Target, an antibiotic biosynthesis monooxygenase from Pseudomonadota: MLYMVFSGTIKDGKTEEFYRDIAAVSQKLTLQHDKAVVYQWHRDEENENRFFLNEQWESVEDLHAHFETLYKAFGPAKPTERLPSKILDYLDEARVNFYQTVG

Starting nanobody (VHH): QVQLVESGGGLVQAGGSLRLSCAASGLNAVLYDLAWFRRAPGKEREFVAAIFDIRGSKYYADSVKGRFTISRDHAKNTVSLQMNSLRPEDTAVYYCAAKIWNSFKLDTDEDKYKYWGQGTRVTVSA

The two are predicted to dock like this:
């Protein structure tokens, strides 16, 4: 079981476009085509340009298939990047963290 | 404990080939960026190559591109560096390094890598 969070800061003036064209689209495609246990975007209650995506995957293979879904939907990454440029170009900051359960 | 152990270094003539291997233990290699760095005599350690995403994307320093090939074996938790068309300037101690995946951009800065092997020496004679 993989527990991961993707978080970031959306560029000024791009928040509604990001949530409409990236977050909502990826949410729909992921739930339709991928084996996500949890896949849910959240925006900060007070700072609309900050978000996190909560993800749970049973296996690395399922996470790998999810990246193929993203590349198909949003196009390629730059040679030194691992997320489609269409997604990353909206962001001033982007981070991923992996977690283990406690208890 | 995370451990990285390099092997495969040695002496080879210019134009020859050598294959380095790095055995990783105590980590799930798919959650880590795995890279090779090298230190030539009298120089700072420099980036050589990495496998840096879940798809196995590869990136090479310009000085080795087209001559070196990085590969990963998930079942054995190893990363390898096939070095072809070797030149005297490739003479260095080669290090395997790992950092946990925490960004969407490749880090080529050695300061970003937490785990390091002890290195394996490669000497390319004229």
């Amino acid at each position: 079981m993989l527990y991961m969070v993707f978080s970031g800061t959306i560029k000024d003036g791009k928040t509604e476009e990001f949530y409409r064209d990236i977050a909502a689209v990826s949410q729909k495609l992921t739930l339709q085509h991928d084996k996500a246990v949890v896949y849910q975007w959240h925006r900060d209650e007070e700072n609309e340009n900050r978000f996190f995506l909560n993800e749970q995957w049973e296996s690395v293979e399922d996470l790998h298939a999810h990246f193929e879904t993203l590349y198909k939907a949003f196009g390629p990454a730059k040679p030194t990047e691992r997320l489609p440029s269409k997604i990353l170009d909206y962001l001033d900051e982007a981070r991923v963290n992996f977690y283990q359960t406690v208890g | 404990q995370v451990q990285l152990v390099e092997s495969g270094g040695g002496l080879v003539q210019a134009g020859g080939s050598l294959r380095l291997s790095c055995a990783a233990s105590g980590l799930n290699a798919v959650l880590y960026d795995l890279a090779w760095f090298r230190r030539a005599p009298g120089k700072e350690r420099e980036f050589v190559a990495a496998i840096f995403d879940i798809r196995g994307s590869k990136y090479y320093a310009d000085s080795v591109k087209g001559r070196f090939t990085i590969s990963r074996d998930h079942a054995k938790n190893t990363v390898s560096l096939q070095m072809n068309s070797l030149r005297p300037e490739d003479t260095a101690v080669y290090y395997c390094a790992a950092k946990i995946w925490n960004s969407f951009k490749l880090d080529t800065d050695e300061d970003k890598y937490k785990y390091w092997g002890q290195g394996t020496r490669v000497t390319v004679s004229a």

The site comprised target helix residues Val60, Leu63, His64, Phe67, Tyr71 and Leu88, strand residues including Phe6, Val96 and Phe98, and the Pro79–Leu83 loop. The binder's CDR1 initially lay against target Leu2, Val60 and Phe98, CDR2 spanned the helical surface and the loop, and CDR3 joined the loop to the strands. Numbering is sequential along each chain. All structures and binding outcomes were computed, and none was measured.

The first step, Lys105Arg in CDR3, left predicted affinity about the same. Arginine kept lysine's packing against target Glu81, adding a salt bridge to it and a backbone hydrogen bond to Arg82. The cost of desolvating these groups may have offset the gain, and lysine was retained.

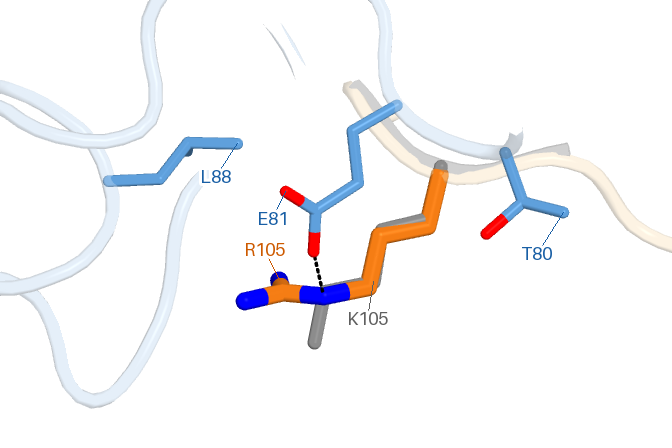
Lys105Arg, with the old side chain in gray, the new in orange, and target Thr80, Glu81 and Leu88 in blue. The close-ups each come from a single predicted structure, whose polar contacts are dashed; a bond that most other predictions lack is treated as absent in the text.

Asn28Leu in CDR1 was predicted to be harmful and was dropped. Asparagine had grazed target Val60, whereas leucine found no lasting partner. Binder Arg55 also lost its salt bridge to target Glu68, suggesting an indirect effect.

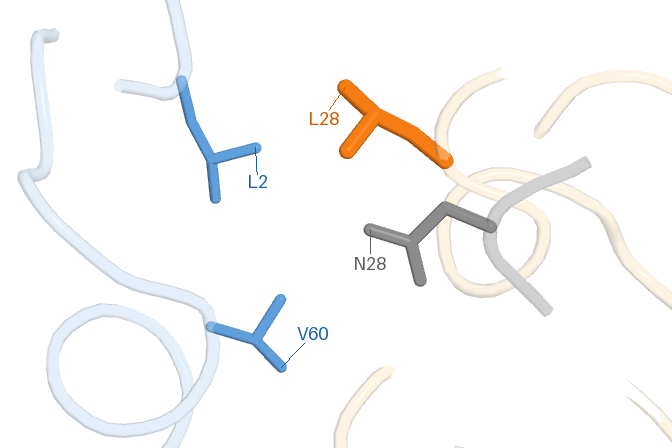
Asn28Leu beside target Leu2 and Val60.

Val30Ala/Phe104Gln, in CDR1 and CDR3, was predicted to be harmless but offered no gain and was not kept. Alanine still met target Val60. Glutamine preserved the backbone hydrogen bond to target Arg82 and packing on Phe6, Leu83, Leu88 and Ala94, perhaps enough to tolerate lost packing on Arg82, Arg95 and Val96.

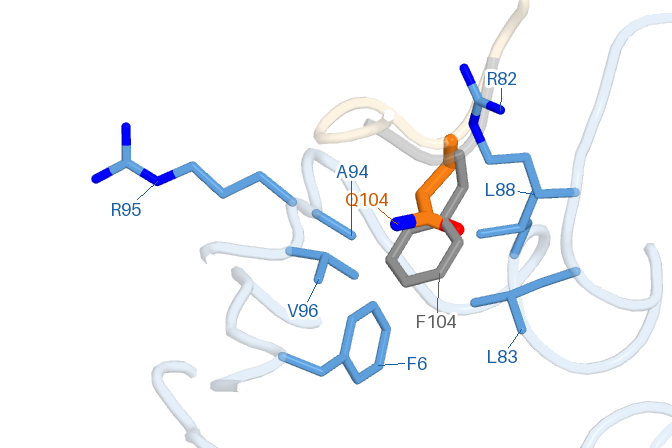
Phe104Gln among target Phe6, Arg82, Leu83, Leu88 and Ala94–Val96.

With Ala29Ser in CDR1, predicted affinity was higher, and this design became the baseline. Unlike alanine, serine lightly touched target Met1, Leu2 and Phe98. Binder Val30 moved from target Val60 to Phe98, and binder Leu31 reached target Leu63, so the benefit may have come from reseating CDR1.

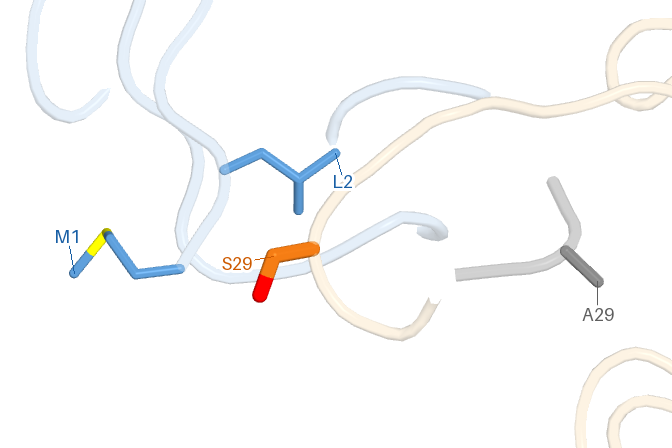
Ala29Ser near target Met1 and Leu2, with the old binder laid onto the new pose.

Asn102Ser in CDR3 made no appreciable difference to predicted affinity and was not adopted. Both residues bonded backbone to backbone with target Val96, an interaction that needs no particular side chain.

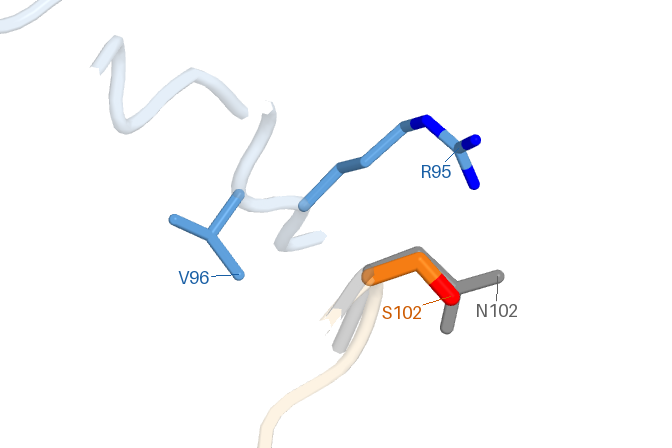
Asn102Ser alongside target Arg95 and Val96.

Leu106Val in CDR3 was predicted to destabilize the complex, so leucine stayed. Packing and backbone hydrogen bonding with target Thr80 persisted, but binder Lys105 lost its backbone bond to target Arg82. The β-branched valine may have strained this stretch.

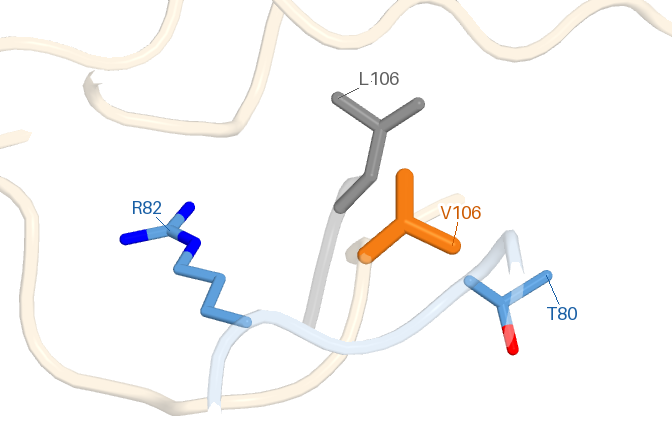
Leu106Val with target Thr80 and Arg82.

Predicted affinity was lower with Val30Tyr in CDR1, which was discarded. Tyrosine lay against target Val60 instead of Phe98, and binder Leu31 left target Leu63, as though the large ring had displaced the loop.

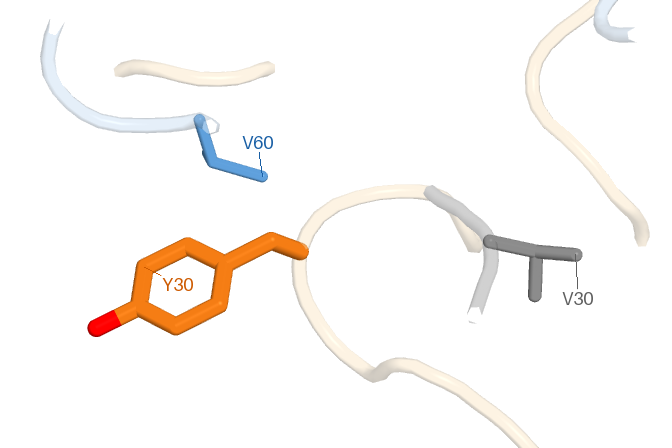
Val30Tyr near target Val60, with the old binder superposed on the new pose.

Val30Thr also lowered predicted affinity and was set aside. Although similar to valine in shape, threonine gave up target Phe98 and only brushed Val60. Both results suggested that a compact, nonpolar residue suited this position.

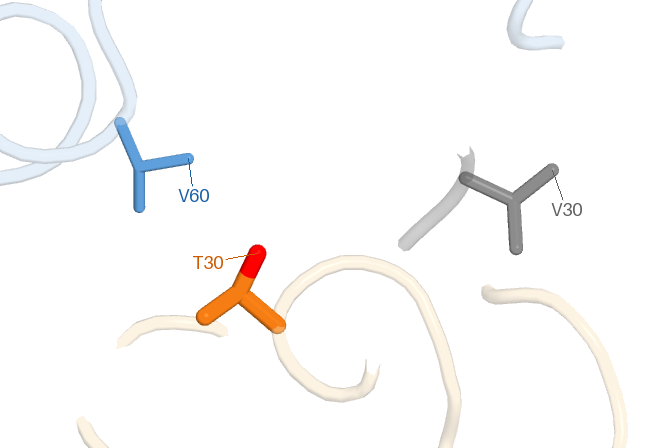
Val30Thr and target Val60, with the old binder overlaid on the new pose.

Arg55Thr in CDR2 was predicted to be very harmful to this baseline and was rejected. Arginine and threonine both rested against target Tyr71, so the contacts did not explain the loss.

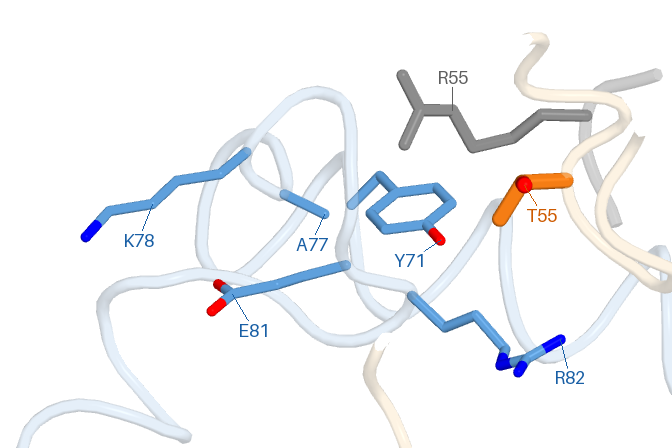
Arg55Thr with target Tyr71, Ala77, Lys78, Glu81 and Arg82.

Leu31Trp in CDR1 gave much lower predicted affinity, and leucine was kept. It had fitted against target Val60, Leu63 and Phe98, whereas tryptophan exchanged Val60 for His64 and Phe67. The indole reached further but was probably too bulky for this hydrophobic patch.

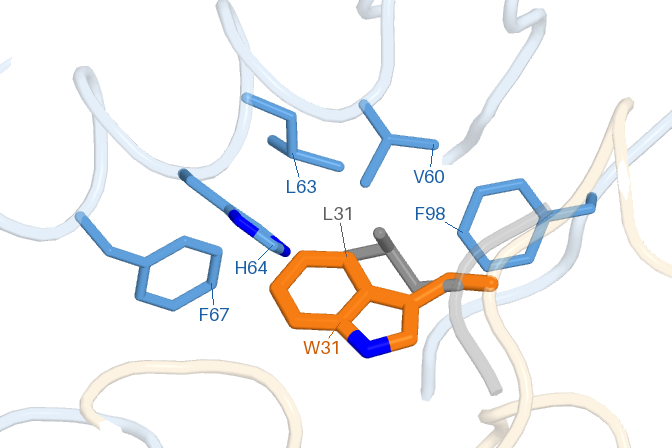
Leu31Trp among target Val60, Leu63, His64, Phe67 and Phe98.

Asp33Gln/Trp101Gln, in CDR1 and CDR3, was predicted to destabilize the complex severely and went no further. Binder position 33 lost its salt bridge to target Arg82. At position 101, aromatic packing on target Phe67, Arg82 and Val96 gave way to glancing contacts. Either loss could have been responsible.

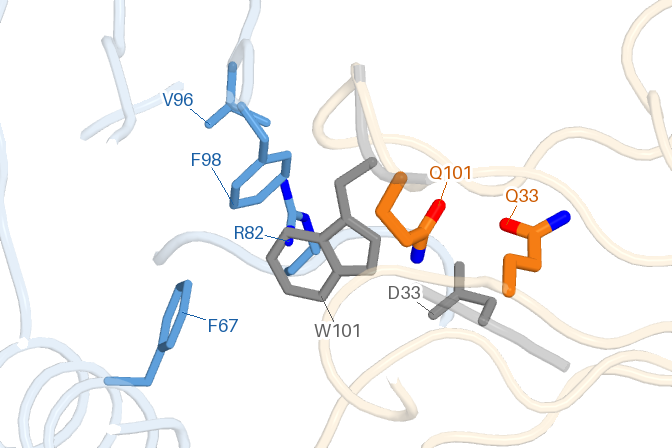
Asp33Gln/Trp101Gln with target Phe67, Arg82, Val96 and Phe98.

Trp101Phe/Asn102Ser in CDR3 was predicted to stabilize the complex and joined Ala29Ser in the baseline. Phenylalanine kept tryptophan's partners and added target Phe98, while serine maintained the backbone bond to Val96. Binder Asp53 gained a backbone bond to target Arg82, and binder Phe104 reached target Phe67. Since Asn102Ser alone had been neutral, the smaller ring was the likelier cause, although the two may have cooperated.

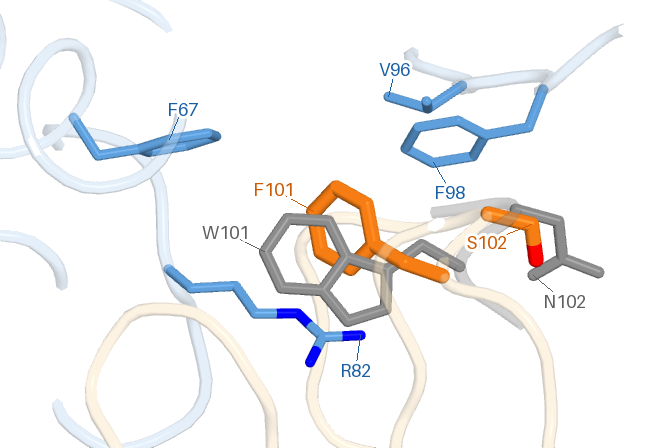
Trp101Phe/Asn102Ser with target Phe67, Arg82, Val96 and Phe98.

After Ser29Phe in CDR1, predicted affinity was far lower, and the baseline stood. Serine's light contacts disappeared, and binder Val30 and Leu31 lost target Phe98 and Leu63, respectively. The ring apparently disturbed the loop without finding a partner of its own.

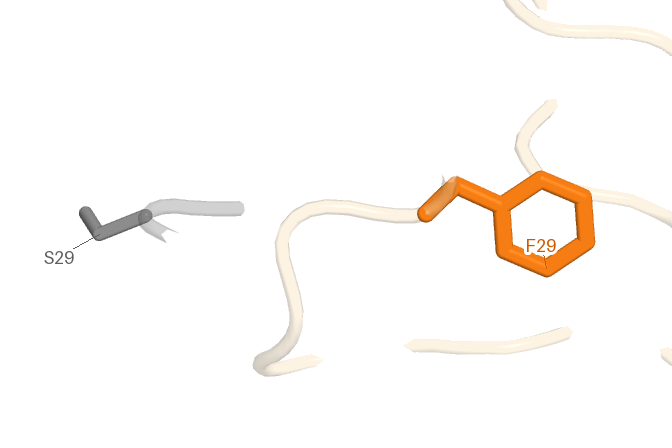
Ser29Phe, with the old binder laid onto the new pose and no target residue close enough to draw.

Ile54Tyr in CDR2 was predicted to be strongly destabilizing and was not retained. Isoleucine had contacted target Phe67, Tyr71 and Arg82; tyrosine kept only Phe67 of these and hydrogen-bonded to Glu68 and the His64 backbone. Binder Asp53 and Arg55 lost bonds to the target loop, which probably outweighed the new ones.

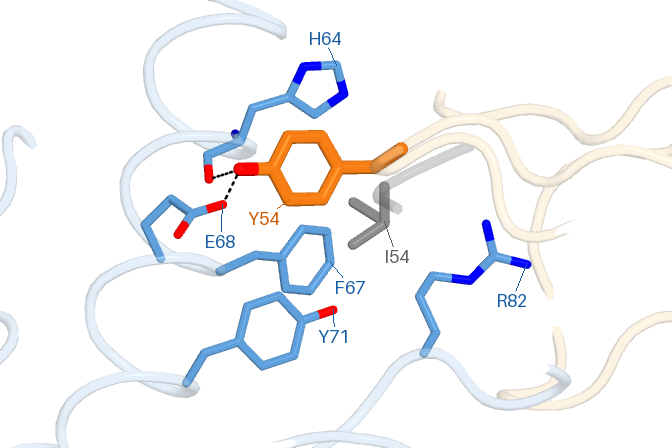
Ile54Tyr among target His64, Phe67, Glu68, Tyr71 and Arg82.

Arg55Thr, repeated on the baseline containing Trp101Phe/Asn102Ser, was predicted to be helpful and was carried forward. Threonine kept packing against target Arg82 but gave up Tyr71, Ala77 and bonds to the Lys78 and Glu81 backbones. Binder Phe52 gained target Arg82, and binder Leu106 gained target Glu81. The shorter residue may have let its neighbors settle against the loop, but its earlier failure showed that the effect depended on the surrounding sequence.

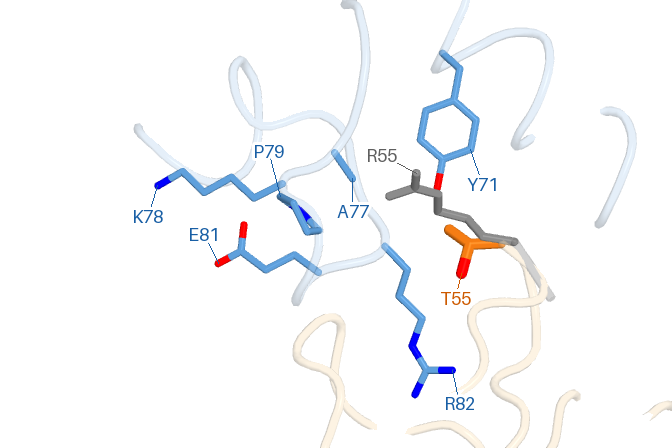
Arg55Thr with target Tyr71, Ala77–Pro79, Glu81 and Arg82.

Asp53Gln in CDR2 sharply lowered predicted affinity and was dropped. Aspartate had made a hydrogen bond to target His64 and a backbone bond to Arg82. The longer, neutral glutamine made neither and merely skimmed Val60, while binder Ile54 lost target Tyr71 and Arg82.

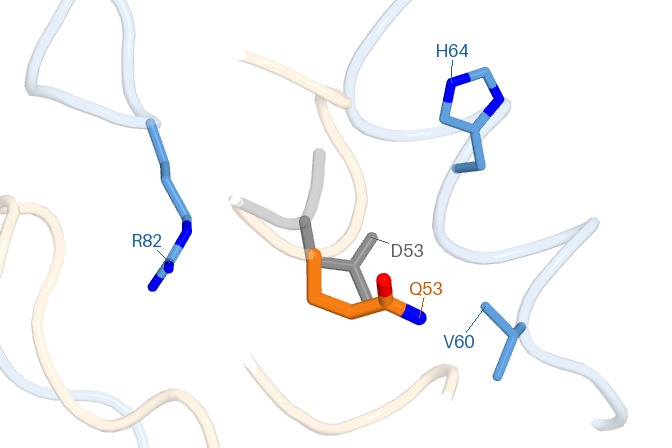
Asp53Gln near target Val60, His64 and Arg82.

Asp53Ala/Asp107Glu, in CDR2 and CDR3, was predicted to be harmful, leaving the baseline unchanged. Alanine lost the bonds to target His64 and Arg82, whereas neither residue at binder position 107 steadily touched the target. This pointed toward position 53 without isolating it.

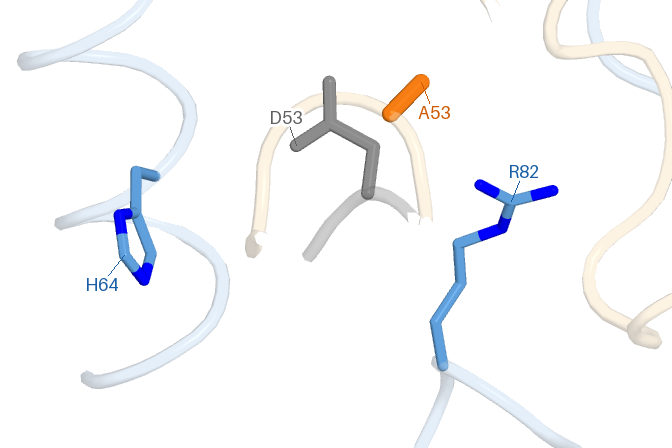
Asp53Ala with target His64 and Arg82.

Much lower predicted affinity followed Ser29Val in CDR1, so serine remained. Valine made no lasting target contact, binder Leu31 left target Leu63, and binder Asp53 lost both its bonds. Even modest added bulk here seemed to disturb CDR2 as well.

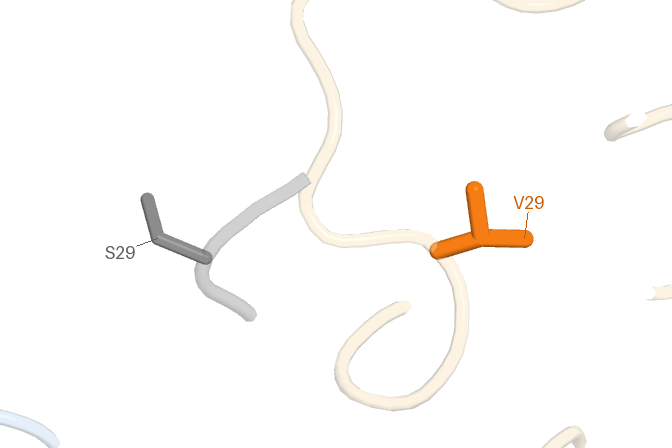
Ser29Val, with the old binder overlaid on the new pose and no target residue near enough to show.

Ile54Met/Ser57Val in CDR2 was predicted to destabilize the complex greatly and was rejected. Methionine traded target Tyr71 for His64, and binder Asp53 again lost its bonds. Valine, like serine, only grazed target Pro79. Position 54 was the more plausible source, although the substitutions were not separated.

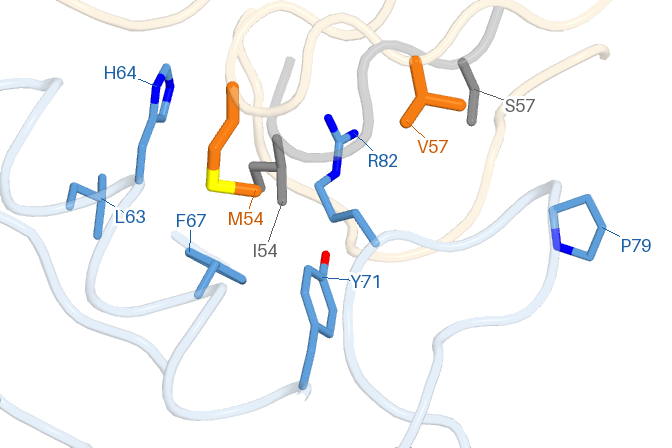
Ile54Met/Ser57Val with target Leu63, His64, Phe67, Tyr71, Pro79 and Arg82.

The best design, Ala29Ser/Arg55Thr/Trp101Phe/Asn102Ser, had a confidently modelled interface and far higher predicted affinity than the starting nanobody: QVQLVESGGGLVQAGGSLRLSCAASGLNSVLYDLAWFRRAPGKEREFVAAIFDITGSKYYADSVKGRFTISRDHAKNTVSLQMNSLRPEDTAVYYCAAKIFSSFKLDTDEDKYKYWGQGTRVTVSA

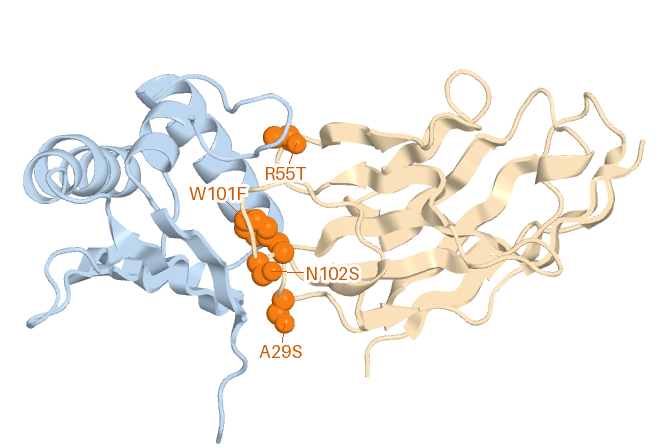
The final complex, with the target in pale blue, the binder in pale orange and the substituted side chains as orange spheres.

Overall, the predictions favored a binder that surrounded target Arg82, using a salt bridge from Asp33, backbone hydrogen bonds from Asp53, Ser103 and Phe104, and packing from CDR2 and CDR3. Binder Asp53 also held target His64, and binder positions 102 and 106 paired with the backbone of target Val96 and Thr80. Nonpolar packing was best served by moderately sized binder residues: Val30 and Leu31 on the target's Val60, Leu63 and Phe98 patch, Ile54 on its Phe67 and Tyr71, Phe101 on its Val96 and Phe98, and Leu106 on its Thr80. Binder Phe104 lay among target Phe6, Leu83 and Leu88, although glutamine was tolerated there alongside Val30Ala.

The predictions also favored serine at binder position 29, and threonine at 55 only once Phe101 and Ser102 were present. They disfavored larger hydrophobic residues at 29, large aromatics at 30, 31 and 54, threonine at 30, valine at 106, replacement of Asp53, and joint loss of the charge at 33 and the ring at 101.